The target is an aminoglycoside phosphotransferase from the Terrabacteria group, or possibly one domain of it.

Target sequence: MSDDWAIFELPGQDQVARDARDLIHRADLVRTDGWDQYRHIWSCGEVIGTALILGDRAELQRCSETTDSALERWAYDLWGIAGGQSDVDAGLQRTRAWLDSIRATR

The binder is a nanobody of 118 residues. Numbering runs sequentially along each chain and follows no antibody scheme.

Starting sequence: QVQLVESGGGLVQAGGSLRLSCAASGFTNDNYLVAWFRRAPGKEREFVAAILWSSPNQFYTDSVKGRFTISRDHAKNTVSLQMNSLRPEDTAVYYCATLDLTTLKEYWGQGTRVTVSA

Modelled complex:
Amino acid sequence: MSDDWAIFELPGQDQVARDARDLIHRADLVRTDGWDQYRHIWSCGEVIGTALILGDRAELQRCSETTDSALERWAYDLWGIAGGQSDVDAGLQRTRAWLDSIRATR
Amino acid sequence: QVQLVESGGGLVQAGGSLRLSCAASGFTNDNYLVAWFRRAPGKEREFVAAILWSSPNQFYTDSVKGRFTISRDHAKNTVSLQMNSLRPEDTAVYYCATLDLTTLKEYWGQGTRVTVSA
């Protein structure tokens, strides 16, 4: 994929897998340590992505997010501007499948 | 295989209009972004406008907003660029391109030349 498409912020070939591994690691940290030392230093995307994996609706609510709004934000991070918008219009099908696959692994 | 063929380029005076057309074939799914890019002499190719194939979402570079309109026609498998209020700086070869948003494979037409005279 040429640089012509860069304005759409499309992911690199392995970026989706790296994002999944990063969030799994953060979820393990929160399970061990709780949120207090992390919620104030991680980015909003990292916090809501971790909360999505954990199923932590209270933490999503602290970020003024629902499960659906958090998934919507992650759709753009995972699939880029155009790919994210396409998935939002399709009901977040691709993004929900991504989350389900992460949760289904131990 | 995806194939794209542009048409509609030509010579037009400033303030005039042209309509470019891109005939698409070989789409294997519904998850395509179809776009127009242009390359002016001595410049790098730049984004002009894009449309999602299966939803009504459109994207434009700032310099063409309000003057250019991208549209699609599923019955004809075409994407069009209506270019109004043309300026000499719109002079370029215009390329139709598409990106499969699932596989990230890209496909390009050969281009159609647009010349806007003062």

The site joins two largely helical stretches of the target. One offers D4, W5, I7 and F8, flanked by loop residues M1, S2 and L10. The other offers A82, G83, Q85, S86, D89 and R94. The nanobody meets them with its three binding loops, CDR1 to CDR3, and part of its framework.

All structures and binding effects described here, however plausible, are computed predictions rather than measurements. Each mutant is made from and compared with the working design, the best so far, and its mutations carry forward only if it improves on that design.

## Mutant 1

Changing A to Y at position 50, A to W at position 97 and L to H at position 101 is, in sum, a large predicted setback. Binder A50 originally grazes target F8, A97 rests against target W5, and L101 covers target A82 and G83. The mutant cannot be placed reliably. Crowding by the new rings is plausible, but no single mutation can be blamed.

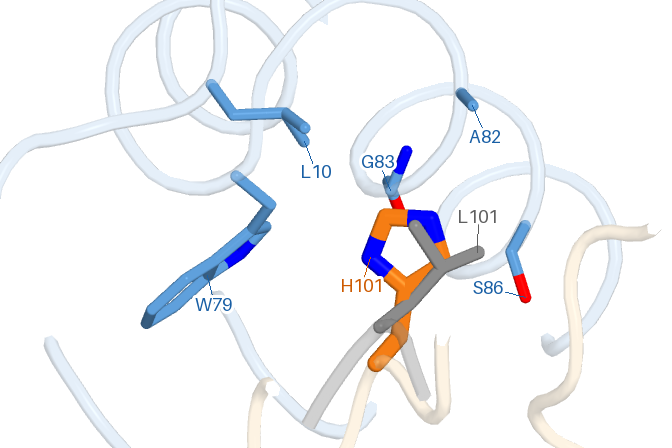
L to H at position 101, overlaid on the earlier pose, with the old side chain gray, the new one orange and target residues, including A82 and G83, blue. In every panel, a dashed line is a polar contact in that particular model; the text follows the consensus of the predictions, so the two can differ.

## Mutant 2

Upon mutation of L to V at position 52 and A to S at position 97, the complex is predicted to form less readily. Binder L52 lies across target A82, Q85 and S86. No dependable model results, but valine may fall short of this patch, and serine may be too polar beside target W5.

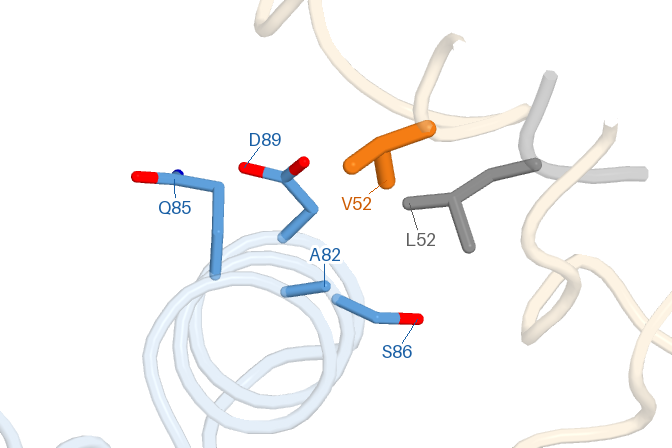
L to V at position 52, with target A82, Q85, S86 and D89.

## Mutant 3

After T to N at position 102 and L to I at position 104, predicted affinity stands above that of the working design. Binder T102 only brushes target R94, whereas N102 makes a backbone hydrogen bond to it. I104 keeps leucine's contact with target M1. The added bond may help anchor CDR3, though the two mutations are not separated here. Both carry forward.

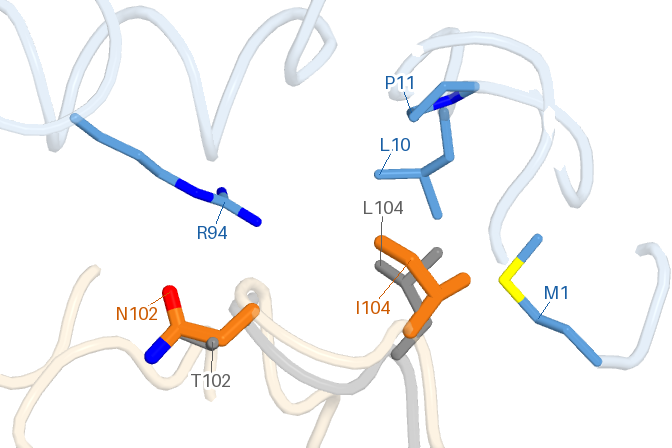
L to I at position 104 and T to N at position 102, with target M1, L10, P11 and R94.

## Mutant 4

What N to D at position 102 and I to F at position 104 do, essentially, is leave predicted binding as it was. Aspartate, similar in shape to asparagine, keeps the backbone bond to target R94. Phenylalanine trades target M1 for L10 and P11, and binder L99 also loses M1. Gains and losses may cancel, and neither mutation is kept.

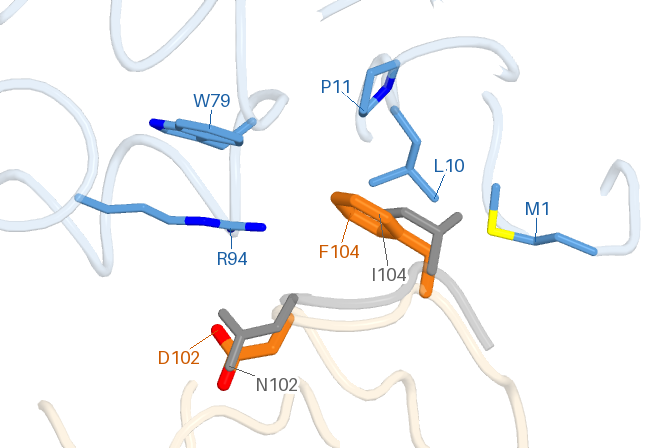
I to F at position 104 and N to D at position 102, with target M1, L10, P11 and R94.

## Mutant 5

With S to Y at position 55, predicted binding worsens. The small serine hydrogen-bonds to target D89, while tyrosine lies against target R94 and A97 instead. Binder A50 gains contact with target F8, but L33 loses target A82, and L52 loses target Q85 and S86. The ring apparently sacrifices a polar contact and shifts the surrounding interface.

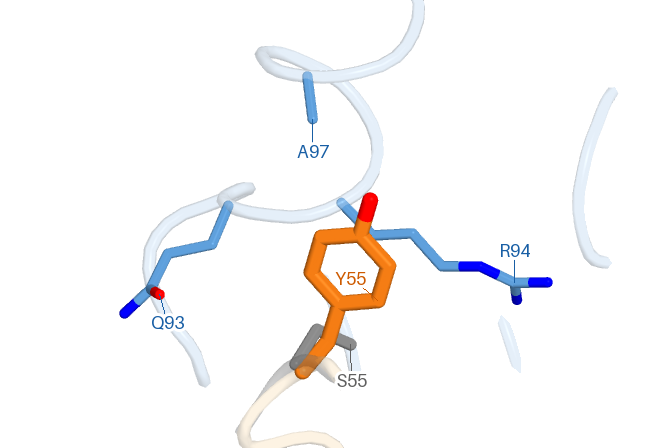
S to Y at position 55, with the old binder overlaid on the new pose near target Q93, R94 and A97.

## Mutant 6

The modelled interaction between the target and the mutant with L to Q at position 101 and E to Y at position 106 suffers greatly. No trustworthy arrangement emerges. Glutamine probably offers poorer nonpolar cover for target A82 and G83, and tyrosine removes the carboxylate that hydrogen-bonds to target S2 and W5.

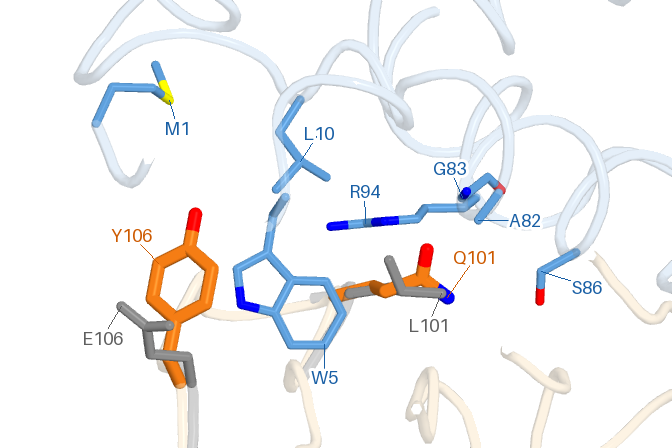
L to Q at position 101 and E to Y at position 106, with target M1, W5, A82 and G83.

## Mutant 7

L to W at position 99 amounts to a large predicted setback. Binder L99 nestles among target M1, W5 and L10. The mutant's placement is uncertain, but tryptophan is also hydrophobic, so size or shape is the likely problem.

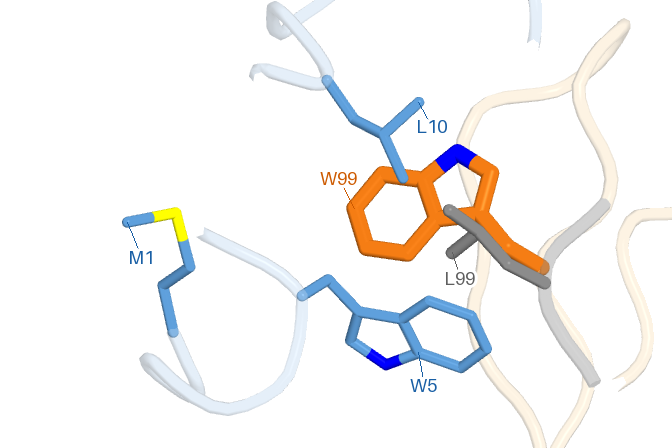
L to W at position 99, with target M1, W5 and L10.

## Mutant 8

Upon mutation of L to Y at position 101 and N to Q at position 102, the complex is expected to form far less readily. Both original residues bond to target R94 through their backbones. The new contacts cannot be assigned, but larger side chains might displace this part of CDR3.

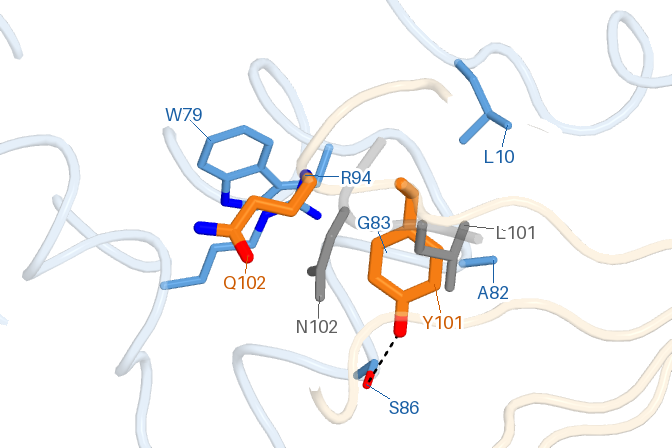
L to Y at position 101 and N to Q at position 102, with target A82, G83 and R94.

## Mutant 9

After N to R at position 102, I to L at position 104 and E to D at position 106, computed affinity stands far below that of the working design. These positions retain their hydrogen bonds to target R94, S2 and W5, and L104 touches target G12 as well as M1. Binder N31 loses its bond to target S86, but the contacts hardly explain so large a drop.

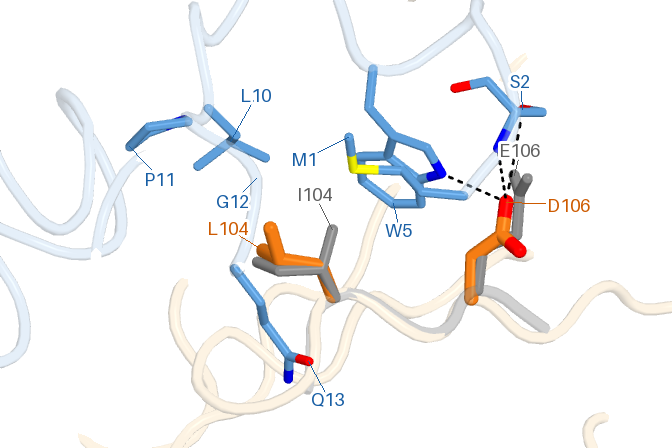
E to D at position 106 and I to L at position 104, with target M1, S2, W5 and G12.

## Mutant 10

What N to S at position 102 does is reduce predicted binding. The backbone bond to target R94 disappears, leaving only a glancing contact, as with the original threonine. This single mutation suggests that the side chain influences how the backbone meets R94.

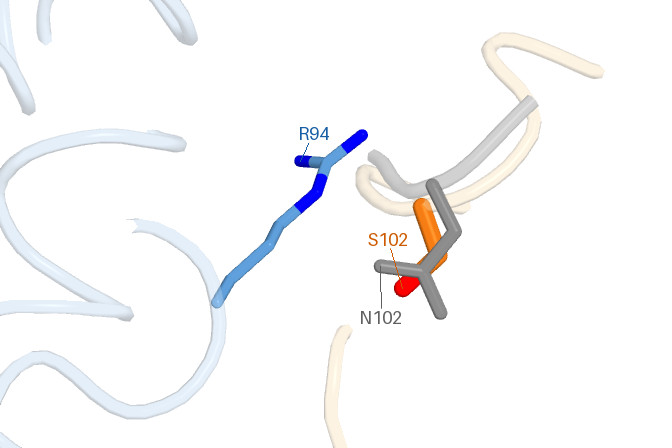
N to S at position 102, with target R94.

## Mutant 11

With N to M at position 31 and L to D at position 101, predicted binding worsens sharply, and the complex has no reliable model. Methionine cannot reproduce asparagine's hydrogen bond to target S86. Aspartate would put a charge against target A82 and G83, where shedding its water is probably costly.

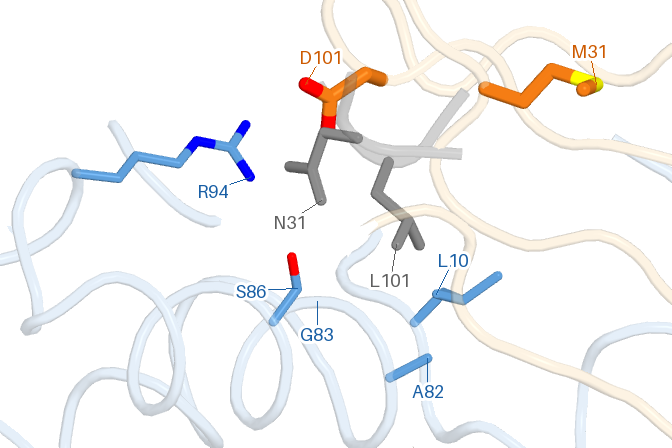
L to D at position 101 and N to M at position 31, overlaid on the earlier pose near target A82, G83 and S86.

## Mutant 12

The modelled interaction between the target and the mutant with T to L at position 98 benefits. Both residues only skim target W5, so the contacts do not explain the gain. Leucine may instead support the shape of CDR3. The mutation joins the working design.

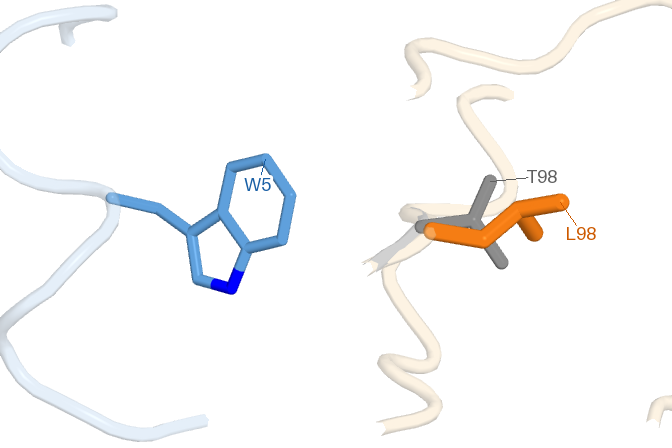
T to L at position 98, with target W5.

## Mutant 13

Taken together, L to I at position 52, N to R at position 57 and E to D at position 106 are a predicted improvement. Binder I52 still covers target A82, Q85 and S86. R57 keeps target Q85 but loses the bond to D89, while the shorter D106 keeps target M1 and W5 but releases S2. Binder I104 gains contact with target L10. Better packing may outweigh the lost hydrogen bonds, though no mutation can be credited alone. All three carry forward.

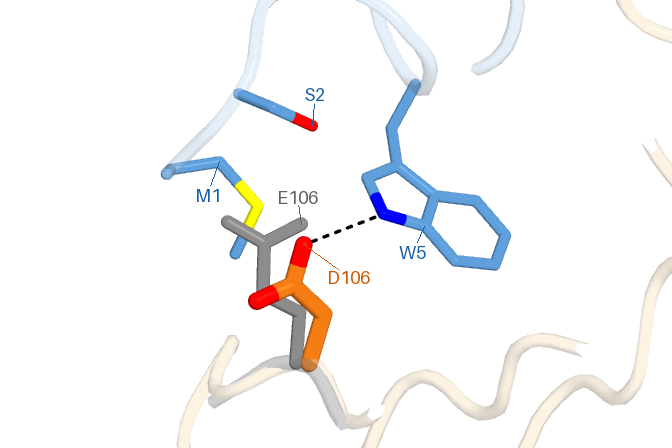
E to D at position 106, with target M1, S2 and W5.

## Mutant 14

Upon mutation of I to L at position 52, I to L at position 104 and K to D at position 105, the complex is predicted to form less readily. Position 52 keeps its partners, and position 105 loses a faint contact with target M1. Where I104 spans target M1, L10 and P11, leucine reaches only M1. That loss may outweigh new contacts from binder D106 and W108 to target S2.

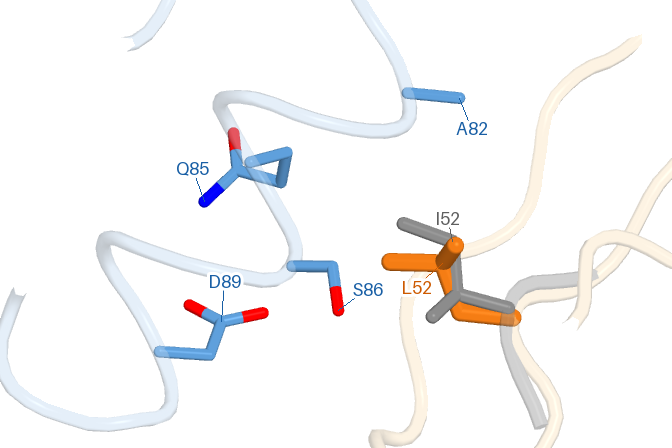
I to L at position 52, with target A82, Q85, S86 and D89.

## Mutant 15

After I to Q at position 52, S to E at position 55 and F to W at position 59, expected affinity stands far below that of the working design. The new geometry is unresolved. Glutamate could repel target D89, glutamine makes a hydrophobic contact polar, and tryptophan may crowd target F8, which binder F59 touches.

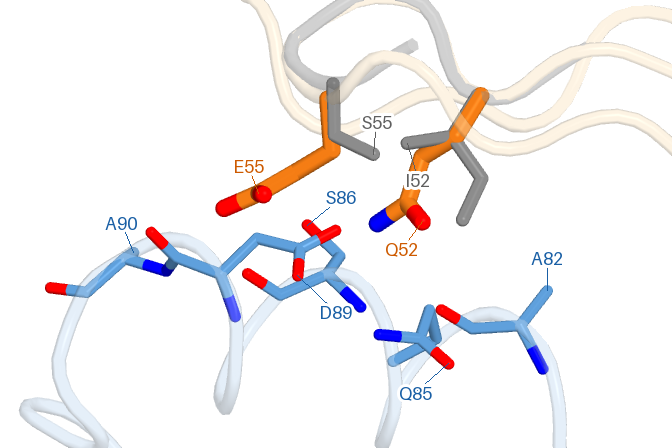
I to Q at position 52 and S to E at position 55, overlaid on the earlier pose near target Q85, S86 and D89.

## Mutant 16

The effect of I to H at position 52, R to N at position 57 and A to Y at position 97 is to reduce predicted binding greatly. No convincing placement is found. Earlier working designs accommodate N57, so suspicion falls on the rings introduced beside target A82 and W5.

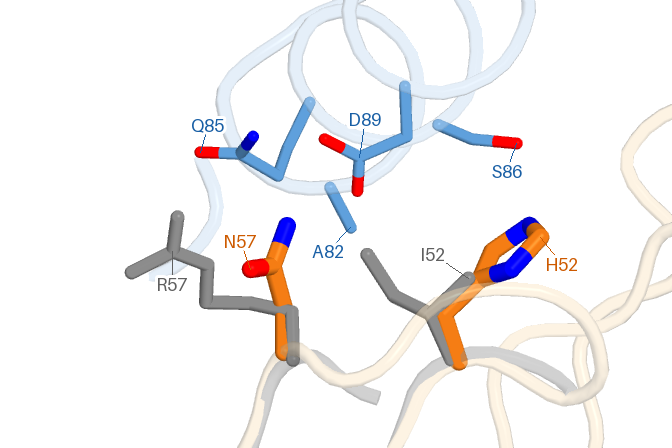
I to H at position 52 and R to N at position 57, overlaid on the earlier pose near target A82, Q85 and D89.

## Mutant 17

With I to Y at position 52, S to K at position 54 and L to H at position 99, computed binding worsens severely. Binder S54 makes only marginal contact with target S86, whereas I52 and L99 fit against the two halves of the site. Replacing both with polar rings may spoil that fit, although the new contacts are unknown.

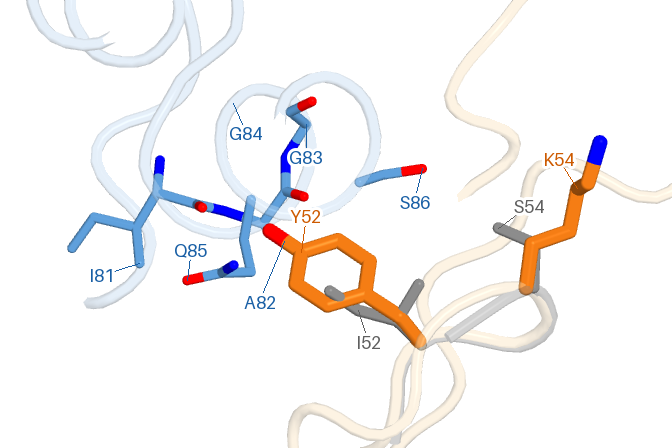
I to Y at position 52 and S to K at position 54, overlaid on the earlier pose near target A82, Q85 and S86.

## Mutant 18

With A to F at position 35, A to L at position 97 and D to F at position 106, the predicted interaction suffers greatly. All three original residues touch target W5, and D106 hydrogen-bonds to it. The mutant cannot be positioned with confidence, but its added bulk probably leaves W5 too little room.

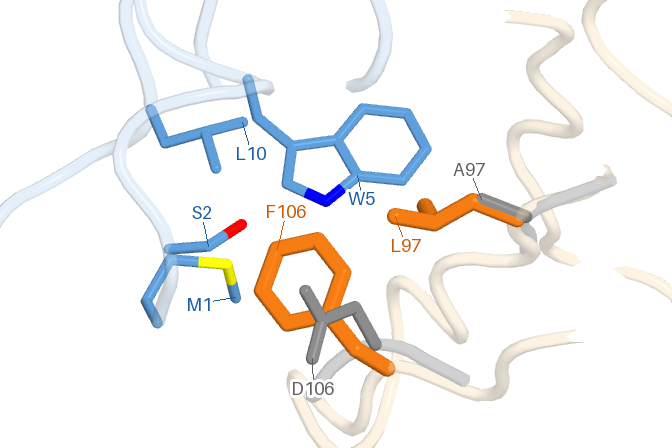
D to F at position 106 and A to L at position 97, overlaid on the earlier pose near target M1, S2 and W5.

## Mutant 19

Changing I to L at position 52, P to G at position 56 and I to L at position 104 is, in sum, a large predicted setback. Binder L52 loses target A82, and L104 merely grazes target M1 and P11, although D106 gains a bond to the backbone of target S2. Neither residue at position 56 contacts the target steadily, but glycine may loosen CDR2.

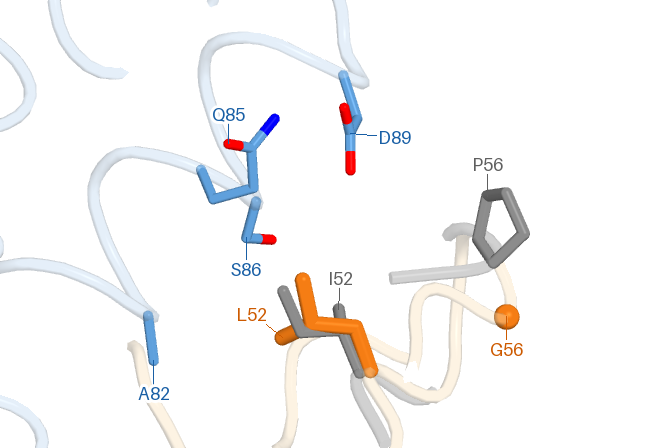
I to L at position 52 and P to G at position 56, with target A82, Q85, S86 and D89.

## What the target favors

The best design is mutant 13, which differs from the start at I52, R57, L98, N102, I104 and D106. It is predicted to bind far better than the starting nanobody, and its interface is modelled with moderate confidence.

Final sequence: QVQLVESGGGLVQAGGSLRLSCAASGFTNDNYLVAWFRRAPGKEREFVAAIIWSSPRQFYTDSVKGRFTISRDHAKNTVSLQMNSLRPEDTAVYYCALLDLNTIKDYWGQGTRVTVSA

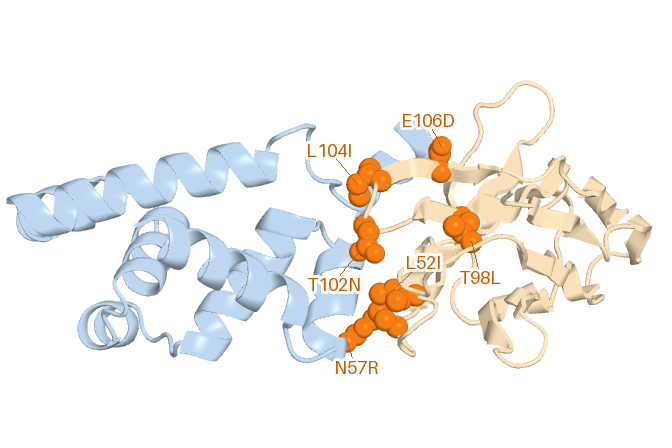
The final complex, with the target pale blue, the binder pale orange and the side chains that differ from the start as orange spheres.

The predictions favor a close enclosure for target W5, with small binder residues at 35 and 97, leucine at 99 and an acidic hydrogen-bond acceptor at 106. Binder L33, F37, F47, F59 and W108 extend the hydrophobic surface around target W5, I7 and F8, and R45 forms a salt bridge with target D4, though most of these go untested.

Along the other stretch, the favored binder has aliphatic I52 and L101 against target A82, and small polar N31 and S55 bonding to target S86 and D89. Asparagine, or perhaps aspartate, at 102 supports a backbone bond to target R94. Isoleucine at 104 appears to suit target M1, L10 and P11 better than leucine does, and leucine at 98 helps without any evident new contact.

The predictions disfavor tryptophan at 99, tyrosine at 55 and serine at 102. Less directly, the combined mutations argue against bulk at 35 and 97, and against polar or aromatic replacements at 52 and 101.